# Shaping a helical minibinder against a DALR domain

A helical proline, its ring exposed just beyond a glycine, is the landmark of this site on a DALR anticodon-binding domain-containing protein from Actinomadura. Around it lie nonpolar helical surfaces, some charged side chains and a loop. The starting binder was a 73-residue miniprotein with four helices.

Target: MRYAFARAAAVGRRARDFGMRGGRPVGLERPEEQALLALLGEMPGWARHGELSGFLVRLADGFHDVYERCPALPQGEEKPGAVHAARITLAEAARIALSNGLKMIGEIPRERL

Starting binder: SKEEEYKKLMKEFDKSDLQIVIALMAKYGLSDGSEEEKIKLFEEKLKEYVKDEKTIEKARKLFKLFVELFEEA

Modelled complex:
Amino acid sequence: MRYAFARAAAVGRRARDFGMRGGRPVGLERPEEQALLALLGEMPGWARHGELSGFLVRLADGFHDVYERCPALPQGEEKPGAVHAARITLAEAARIALSNGLKMIGEIPRERL
Amino acid sequence: SKEEEYKKLMKEFDKSDLQIVIALMAKYGLSDGSEEEKIKLFEEKLKEYVKDEKTIEKARKLFKLFVELFEEA
């Protein structure tokens, strides 16, 4: 959980270093992106049922899959495009969800380390 | 129940709109502030991406449920 939060925060910092911004969160068609969106949409139900810690593990795993397979920053010779901007927005949403979830279970979110 | 209503309402969005709505709900629904302040920020950002008033109304309802369900937990 803490590691996933730190990775999500790093996406935002690296995007700013590249002069990139979050954009319209559409075109997120990869299975990993869809799975993360589904988890984010389920969050209120999981918190209500007292399974928040288990849910945060699932959310962290879902973010790791996106981080590894759906990079928000251009890879190799790739140019920045709409999908990268959408992924930056998705990463920011995940960062906020992980941060608030960690706080609710008595943890301190750390953006580094 | 609110949870059943939330799940039903989510199914009434097309795929493209749902991506927008979920991402914005996660981004703004867990922030500090009153429910009213959260709804205002969510809607302001949503209107940058969505122009259809019926979709905006559905998203506002869904977001209100999101915030209320999460705070009741």

All structures and binding effects described here came from prediction, not from laboratory measurement. Each variant was built on the current lead, initially the starting design, and compared with it.

## L30I + Y49R

The binder's loop residue L30 rested on target M43, A97 and N100, and its backbone hydrogen-bonded to N100. Y49, in helix 3, lay on the target's G23–P25 loop, with a backbone hydrogen bond to R24. The pair pushed predicted binding sharply downward. No reliable pose emerged, so the cause remained open, although an arginine beside target R24 could be electrostatically unfavorable.

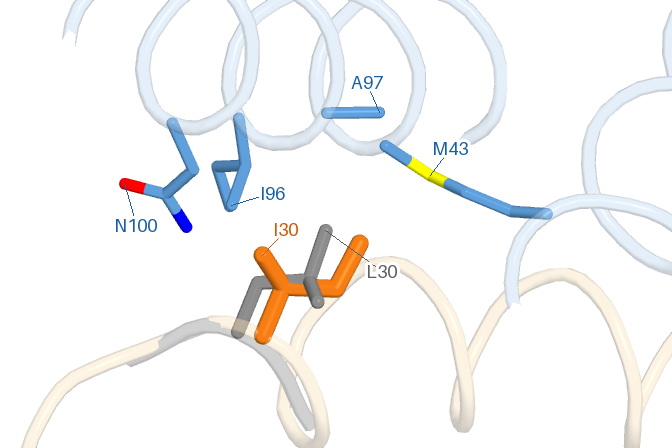
L30I near target M43, I96, A97 and N100, with the old side chain gray, the new one orange and the target's residues blue. Here and below, any dashes link polar atoms that lie close in one sampled model; the text goes by what most predictions agree on, which may be fewer bonds.

## Y6F + E72L

Y6, in helix 1, touched the target's landmark P44 and hydrogen-bonded to the backbone of G41. E72, in helix 4, formed a salt bridge with target R48. These substitutions made for a worse predicted binder. Both new side chains only grazed their partners, and losing the hydroxyl and the carboxylate probably cost polar interactions that nonpolar groups could not replace.

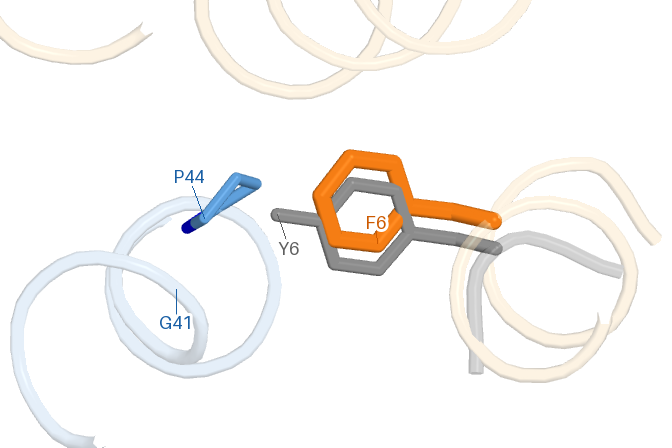
Y6F beside target G41 and P44.

## Y6L + I22Y

Y6 was changed again, now with I22 of helix 2, which sat against target L37, L40 and G41. Benchmarked against the current lead, the variant ranked far lower for predicted binding. L6 hardly reached G41, and Y22 lost L40. A missing hydrogen bond and a poorly fitting ring were both plausible causes.

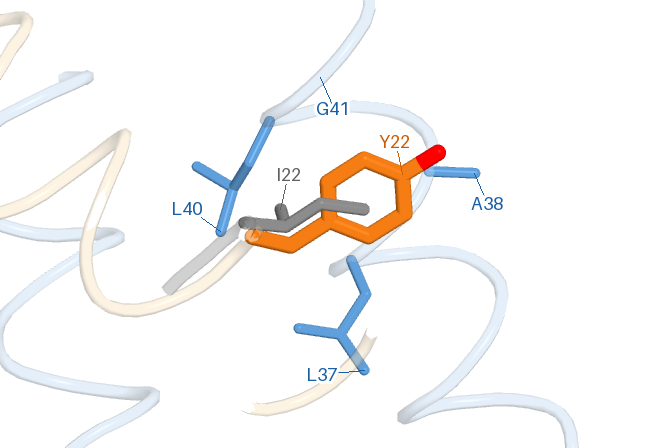
I22Y among target L37, A38, L40 and G41.

## A23G + L69A

A23, in helix 2, touched target P25, while L69, in helix 4, covered target P44. Trimming both drove modelled binding steeply down. G23 of the binder scarcely met P25. A69 still reached P44 and also touched R48, but the salt bridge from binder E3 to R48 disappeared. Less buried surface and glycine's poor helix propensity may both have mattered.

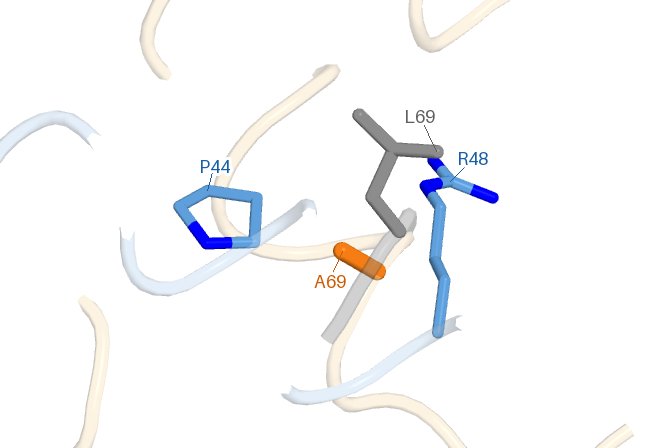
L69A beside target P44 and R48.

## M10L + S31I

M10, in helix 1, brushed target G41, and the loop residue S31 had no stable partner. The result was an essentially unchanged binder in the prediction. L10 likewise brushed G41 and I31 stayed clear of the target, consistent with peripheral positions. The starting design remained the lead.

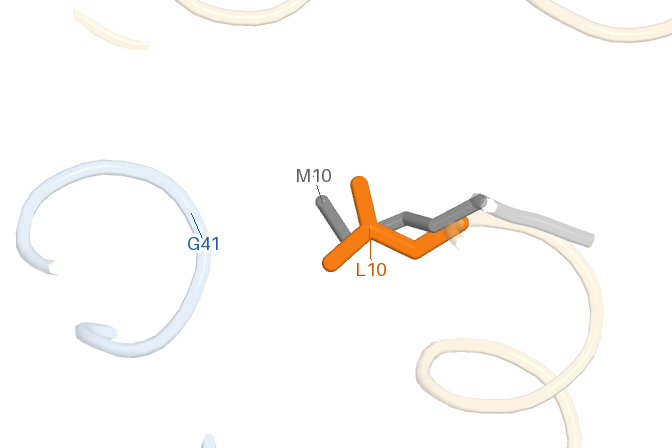
M10L near target G41.

## I22V + L69Y

I22 contacted the target's L37, L40 and G41, and L69 its P44. This variant ranked below the current lead for computed binding. The shorter V22 lost G41, while Y69 spread over P44, G45 and R48, and binder E3 lost its salt bridge to R48. The ring may have disturbed that pairing, though the valine could equally have been responsible for the decline.

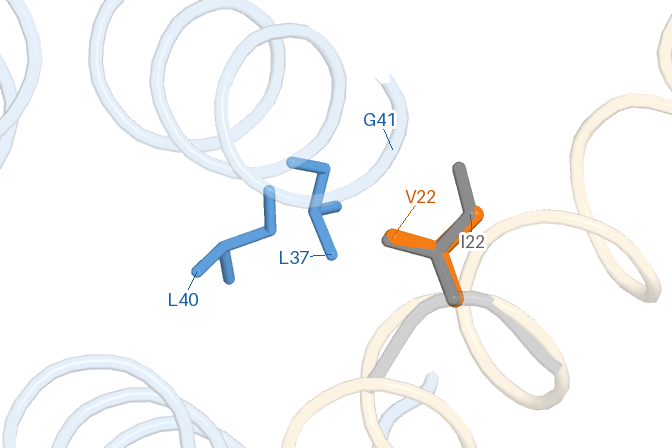
I22V against target L37, L40 and G41.

## F66L + A73P

F66, in helix 4, leaned on target P44, and the terminal A73 touched target A47 and R48. Together the substitutions lowered predicted binding. L66 kept P44, but P73 made no lasting contact. Proline, which restricts the backbone and lacks an amide hydrogen, may have turned the chain's end away.

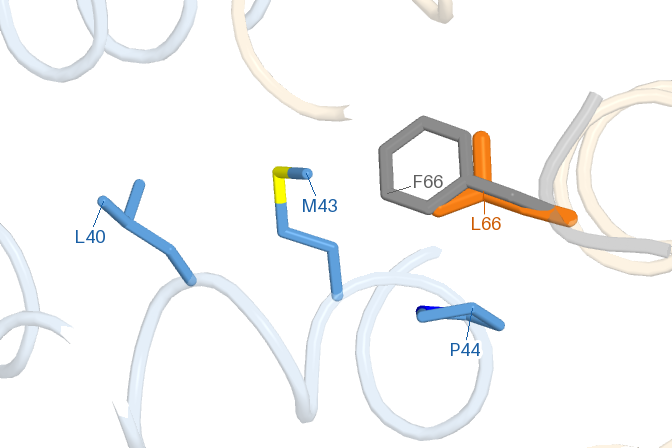
F66L near target L40, M43 and P44.

## Q19M + F66K

Q19, in helix 2, hydrogen-bonded to the backbone of target G27 and L28 and lay against L28 and L37. F66 touched target P44. The pair yielded a weaker binder in the model. M19 met V26 and L28 but could not supply the amide's hydrogen bonds. K66 retained P44, while binder E72 lost its salt bridge to R48. Either loss might explain the decline.

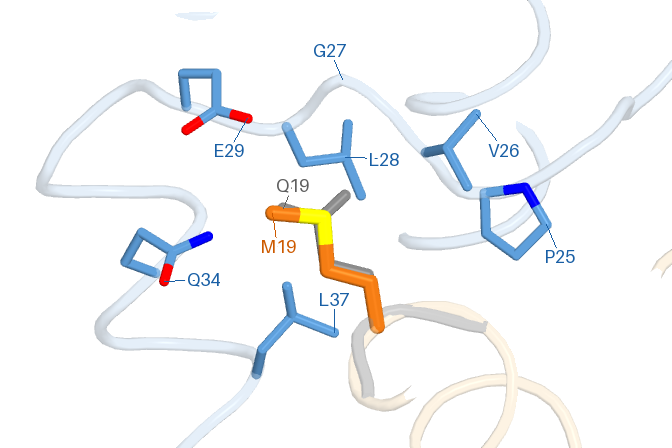
Q19M beside the target's P25–E29 stretch, Q34 and L37.

## I22M + Y49L

I22 sat on target L37, L40 and G41, and Y49 on the target's G23–P25 loop. Relative to the current lead, predicted binding ranked lower. M22 kept only G41, and L49 kept only R24, without the backbone hydrogen bond. Both replacements were hydrophobic, so shape was the likelier problem.

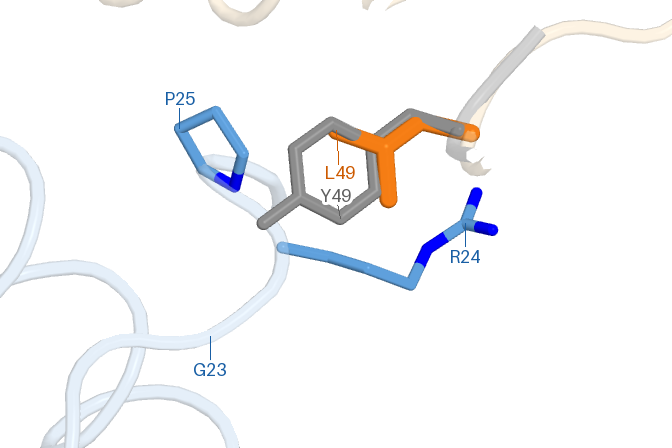
Y49L at target G23, R24 and P25.

## K27A + A73R

K27, in helix 2, lay along target E92 and I96, and A73 met target A47 and R48. Expected binding went down with this pair. A27 barely reached A93 and I96, suggesting that the long lysine chain had provided useful packing. R73 added target M104 but placed a positive charge near R48.

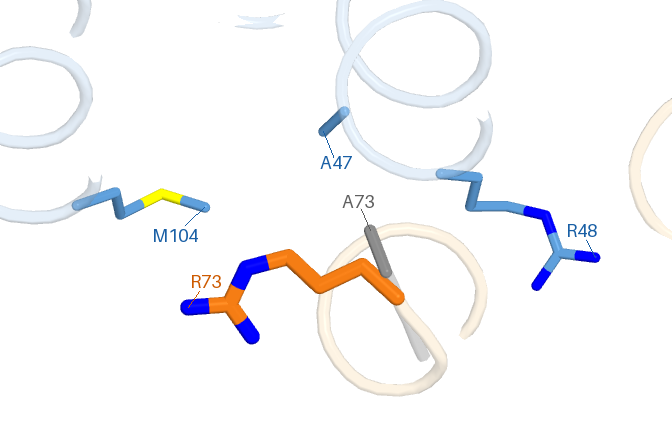
A73R near target A47, R48 and M104.

## S31L + F70H

S31 had no steady partner, whereas F70, in helix 4, contacted target M43, A47 and M104. These substitutions made for a better predicted binder, which became the current lead. L31 stayed off the target and H70 kept only M104, so their own contacts did not explain the gain. Binder K27 newly touched A93 and L30 touched I96, perhaps reflecting a small shift around the binder's loop.

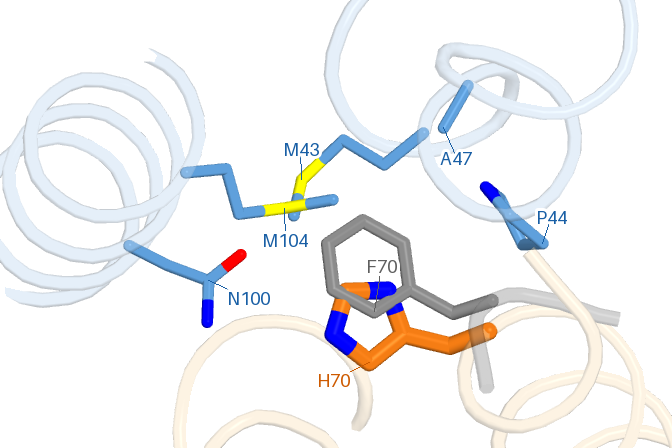
F70H among target M43, P44, A47, N100 and M104.

## Q19M + L69D

In the new lead, Q19 still bonded to the backbone of target G27 and L28, and L69 covered target P44. The variant ranked far beneath that lead for predicted binding and had no trustworthy pose. Methionine at 19 had been less damaging alongside F66K, which cast suspicion on placing aspartate against a nonpolar ring, although the backgrounds differed.

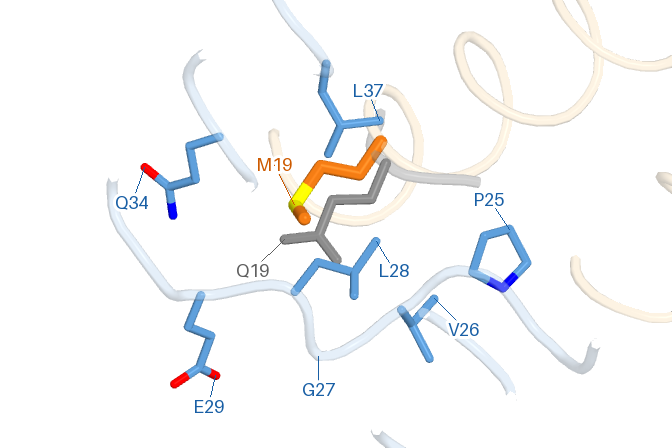
Q19M near target P25–E29, Q34 and L37.

## I22S + L30W

I22 occupied the patch around target L37 and L40, and L30 touched target M43, I96, A97 and N100. Computed binding fell heavily. S22 only skimmed L37. W30 held the backbone hydrogen bond to N100 and reached M104, but left I96 and A97. A small polar residue probably underfilled one patch while the indole fitted the other poorly.

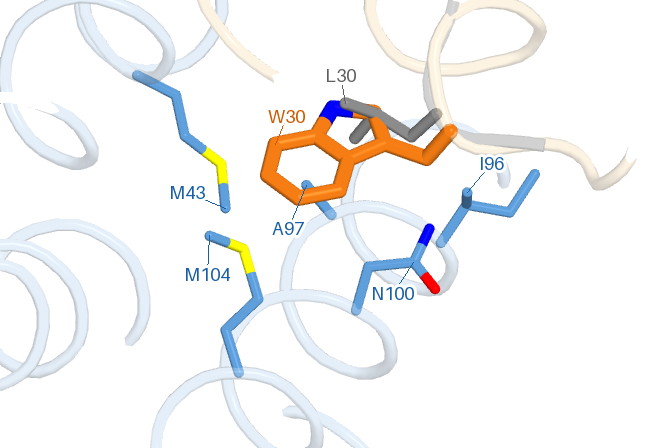
L30W among target M43, I96, A97, N100 and M104.

## K27E + H70F

K27 lay against target E92, A93 and I96, and H70 against target M104. The outcome was a poorer predicted binder. F70 touched W46 and M104, while E27 brought its carboxylate close to that of E92. Repulsion was a likely contributor, and binder L30 also slipped off I96 and A97.

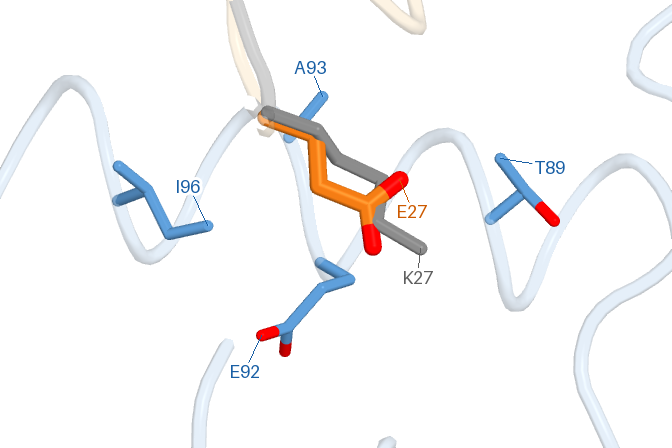
K27E beside target T89, E92, A93 and I96.

## Y49W + F66R

Y49 touched target R24 and P25 and hydrogen-bonded through its backbone to R24, while F66 touched target M43 and P44. This variant outranked the current lead for predicted binding and replaced it. W49 kept the hydrogen bond and extended to G23 and T89. R66 preserved its packing and added a hydrogen bond to the backbone of L40. Broader loop coverage, the new bond or both may have outweighed binder L30's loss of M43, I96 and A97.

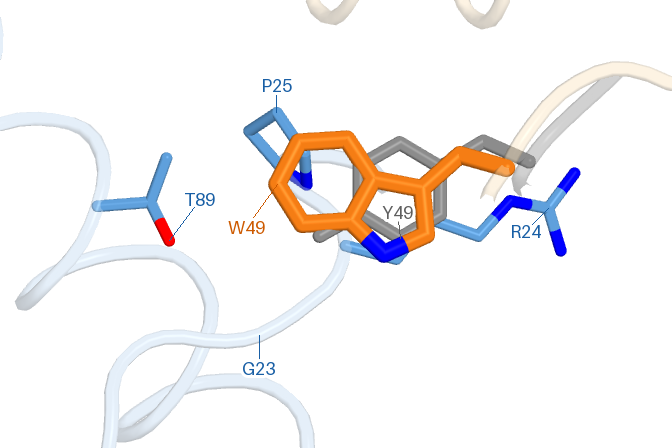
Y49W against target G23, R24, P25 and T89.

## A23V + L69Q

A23 rested on target P25 and L69 on target P44. Changing them sent modelled binding far lower. V23 added A93, but Q69 had no persistent contact, and binder R66 lost its hydrogen bond to L40. Uncovering P44 or crowding helix 2 with a branched side chain could account for the fall.

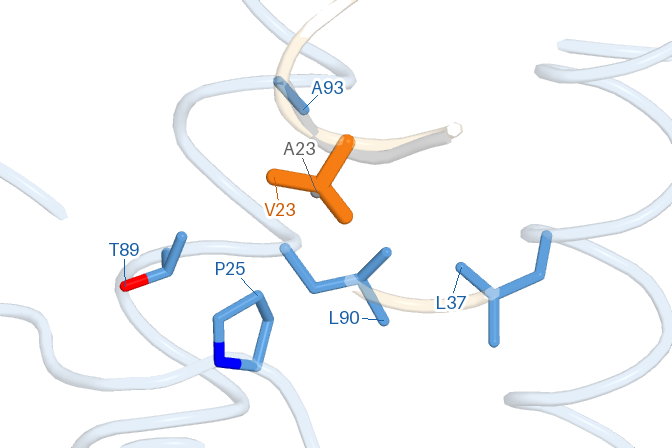
A23V among target P25, L37, T89, L90 and A93.

## K27M + H70F

By now K27 touched only target I96, and H70 had no steady partner. The pair produced a stronger predicted binder and was carried forward. M27 lay across T89, E92, A93 and I96, and the restored F70 covered M43, P44 and A47. H70F had also accompanied the unfavorable K27E, which suggested that a long, uncharged residue suited position 27, though the lead had changed in between.

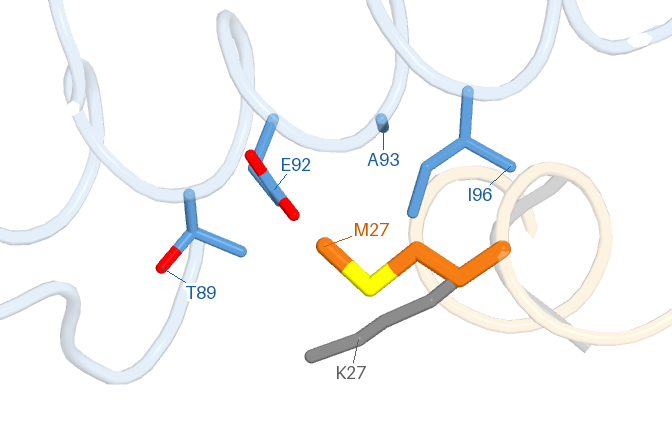
K27M against target T89, E92, A93 and I96.

## Y6E + L69Y

Y6 hydrogen-bonded to target G41 and, like L69, touched target P44. Set against the current lead, the variant placed much lower for computed binding. E6 lost steady contact, Y69 touched only R48, and binder E3 again lost its salt bridge. Withdrawing both side chains from P44 probably cost more than a new hydrogen bond from binder R66 to G41 returned.

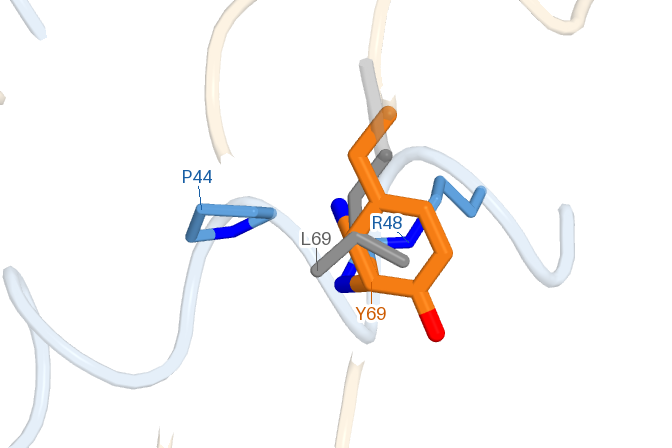
L69Y near target P44 and R48.

## Q19Y + A26V

Q19 bonded to the backbone of target G27 and L28, and A26, in helix 2, touched target L40. Predicted binding barely moved, and the lead was retained. Y19 gave up the hydrogen bonds and lay on Q34 and L37, while V26 of the binder added A93, I96 and A97. Extra packing may have offset the polar loss.

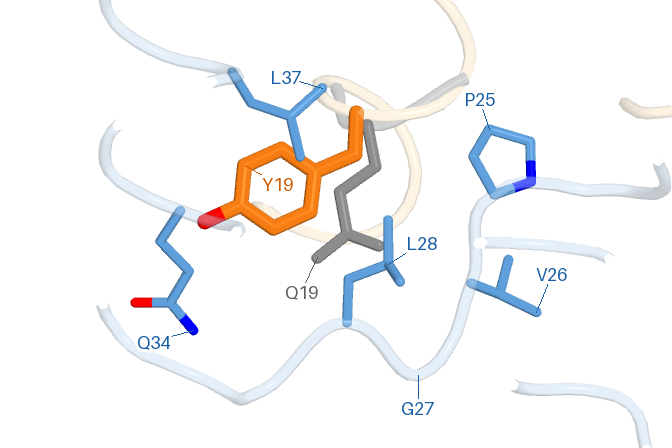
Q19Y near target P25–L28, Q34 and L37.

## The resulting design

The best design came from the K27M + H70F variant and differed from the start by K27M + S31L + Y49W + F66R. Its predicted binding was far better than the starting design's, and its interface was modelled with confidence.

Final binder: SKEEEYKKLMKEFDKSDLQIVIALMAMYGLLDGSEEEKIKLFEEKLKEWVKDEKTIEKARKLFKLRVELFEEA

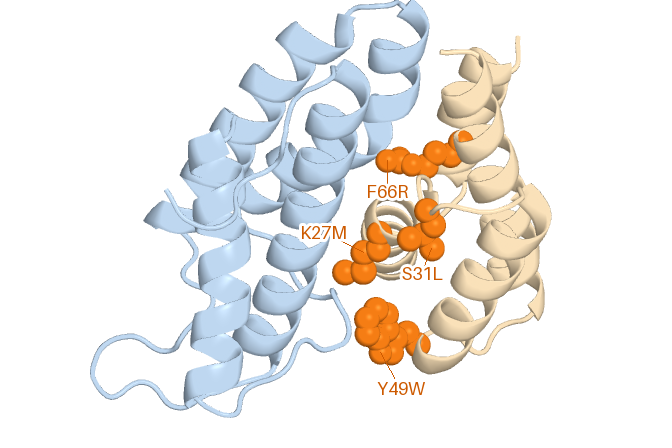
The final complex, with the target pale blue, the binder pale orange and side chains that differ from the start as orange spheres.

## What the target asks of a binder

Because substitutions came in pairs, preferences at single positions remained inferences. Around target P44, the predictions favored binder Y6, with its hydroxyl bonded to G41, and nonpolar L69; every variant that altered either fared worse. R66 combined packing on P44 with a bond to the L40 backbone. F70 completed this patch in the best design, although histidine had also appeared in an improved variant.

Along binder helix 2, the predictions favored isoleucine at 22 against target L37 and L40, alanine at 23 against P25, and methionine at 27 across T89, E92, A93 and I96. They also favored leucine at binder position 30 and a broad aromatic at 49 over the target's G23–P25 loop. Binder Q19 supplied hydrogen bonds to the target backbone, though tyrosine was tolerated alongside A26V. Acidic E3 and E72 on the binder paired with target R48, and leucine at 31 was carried along without touching the target.

The changes to avoid, by these predictions, were an acid facing target E92, polar residues at binder position 69, loss of the hydroxyl at 6, reshaping at 22, 23 or 30, and proline or arginine at 73.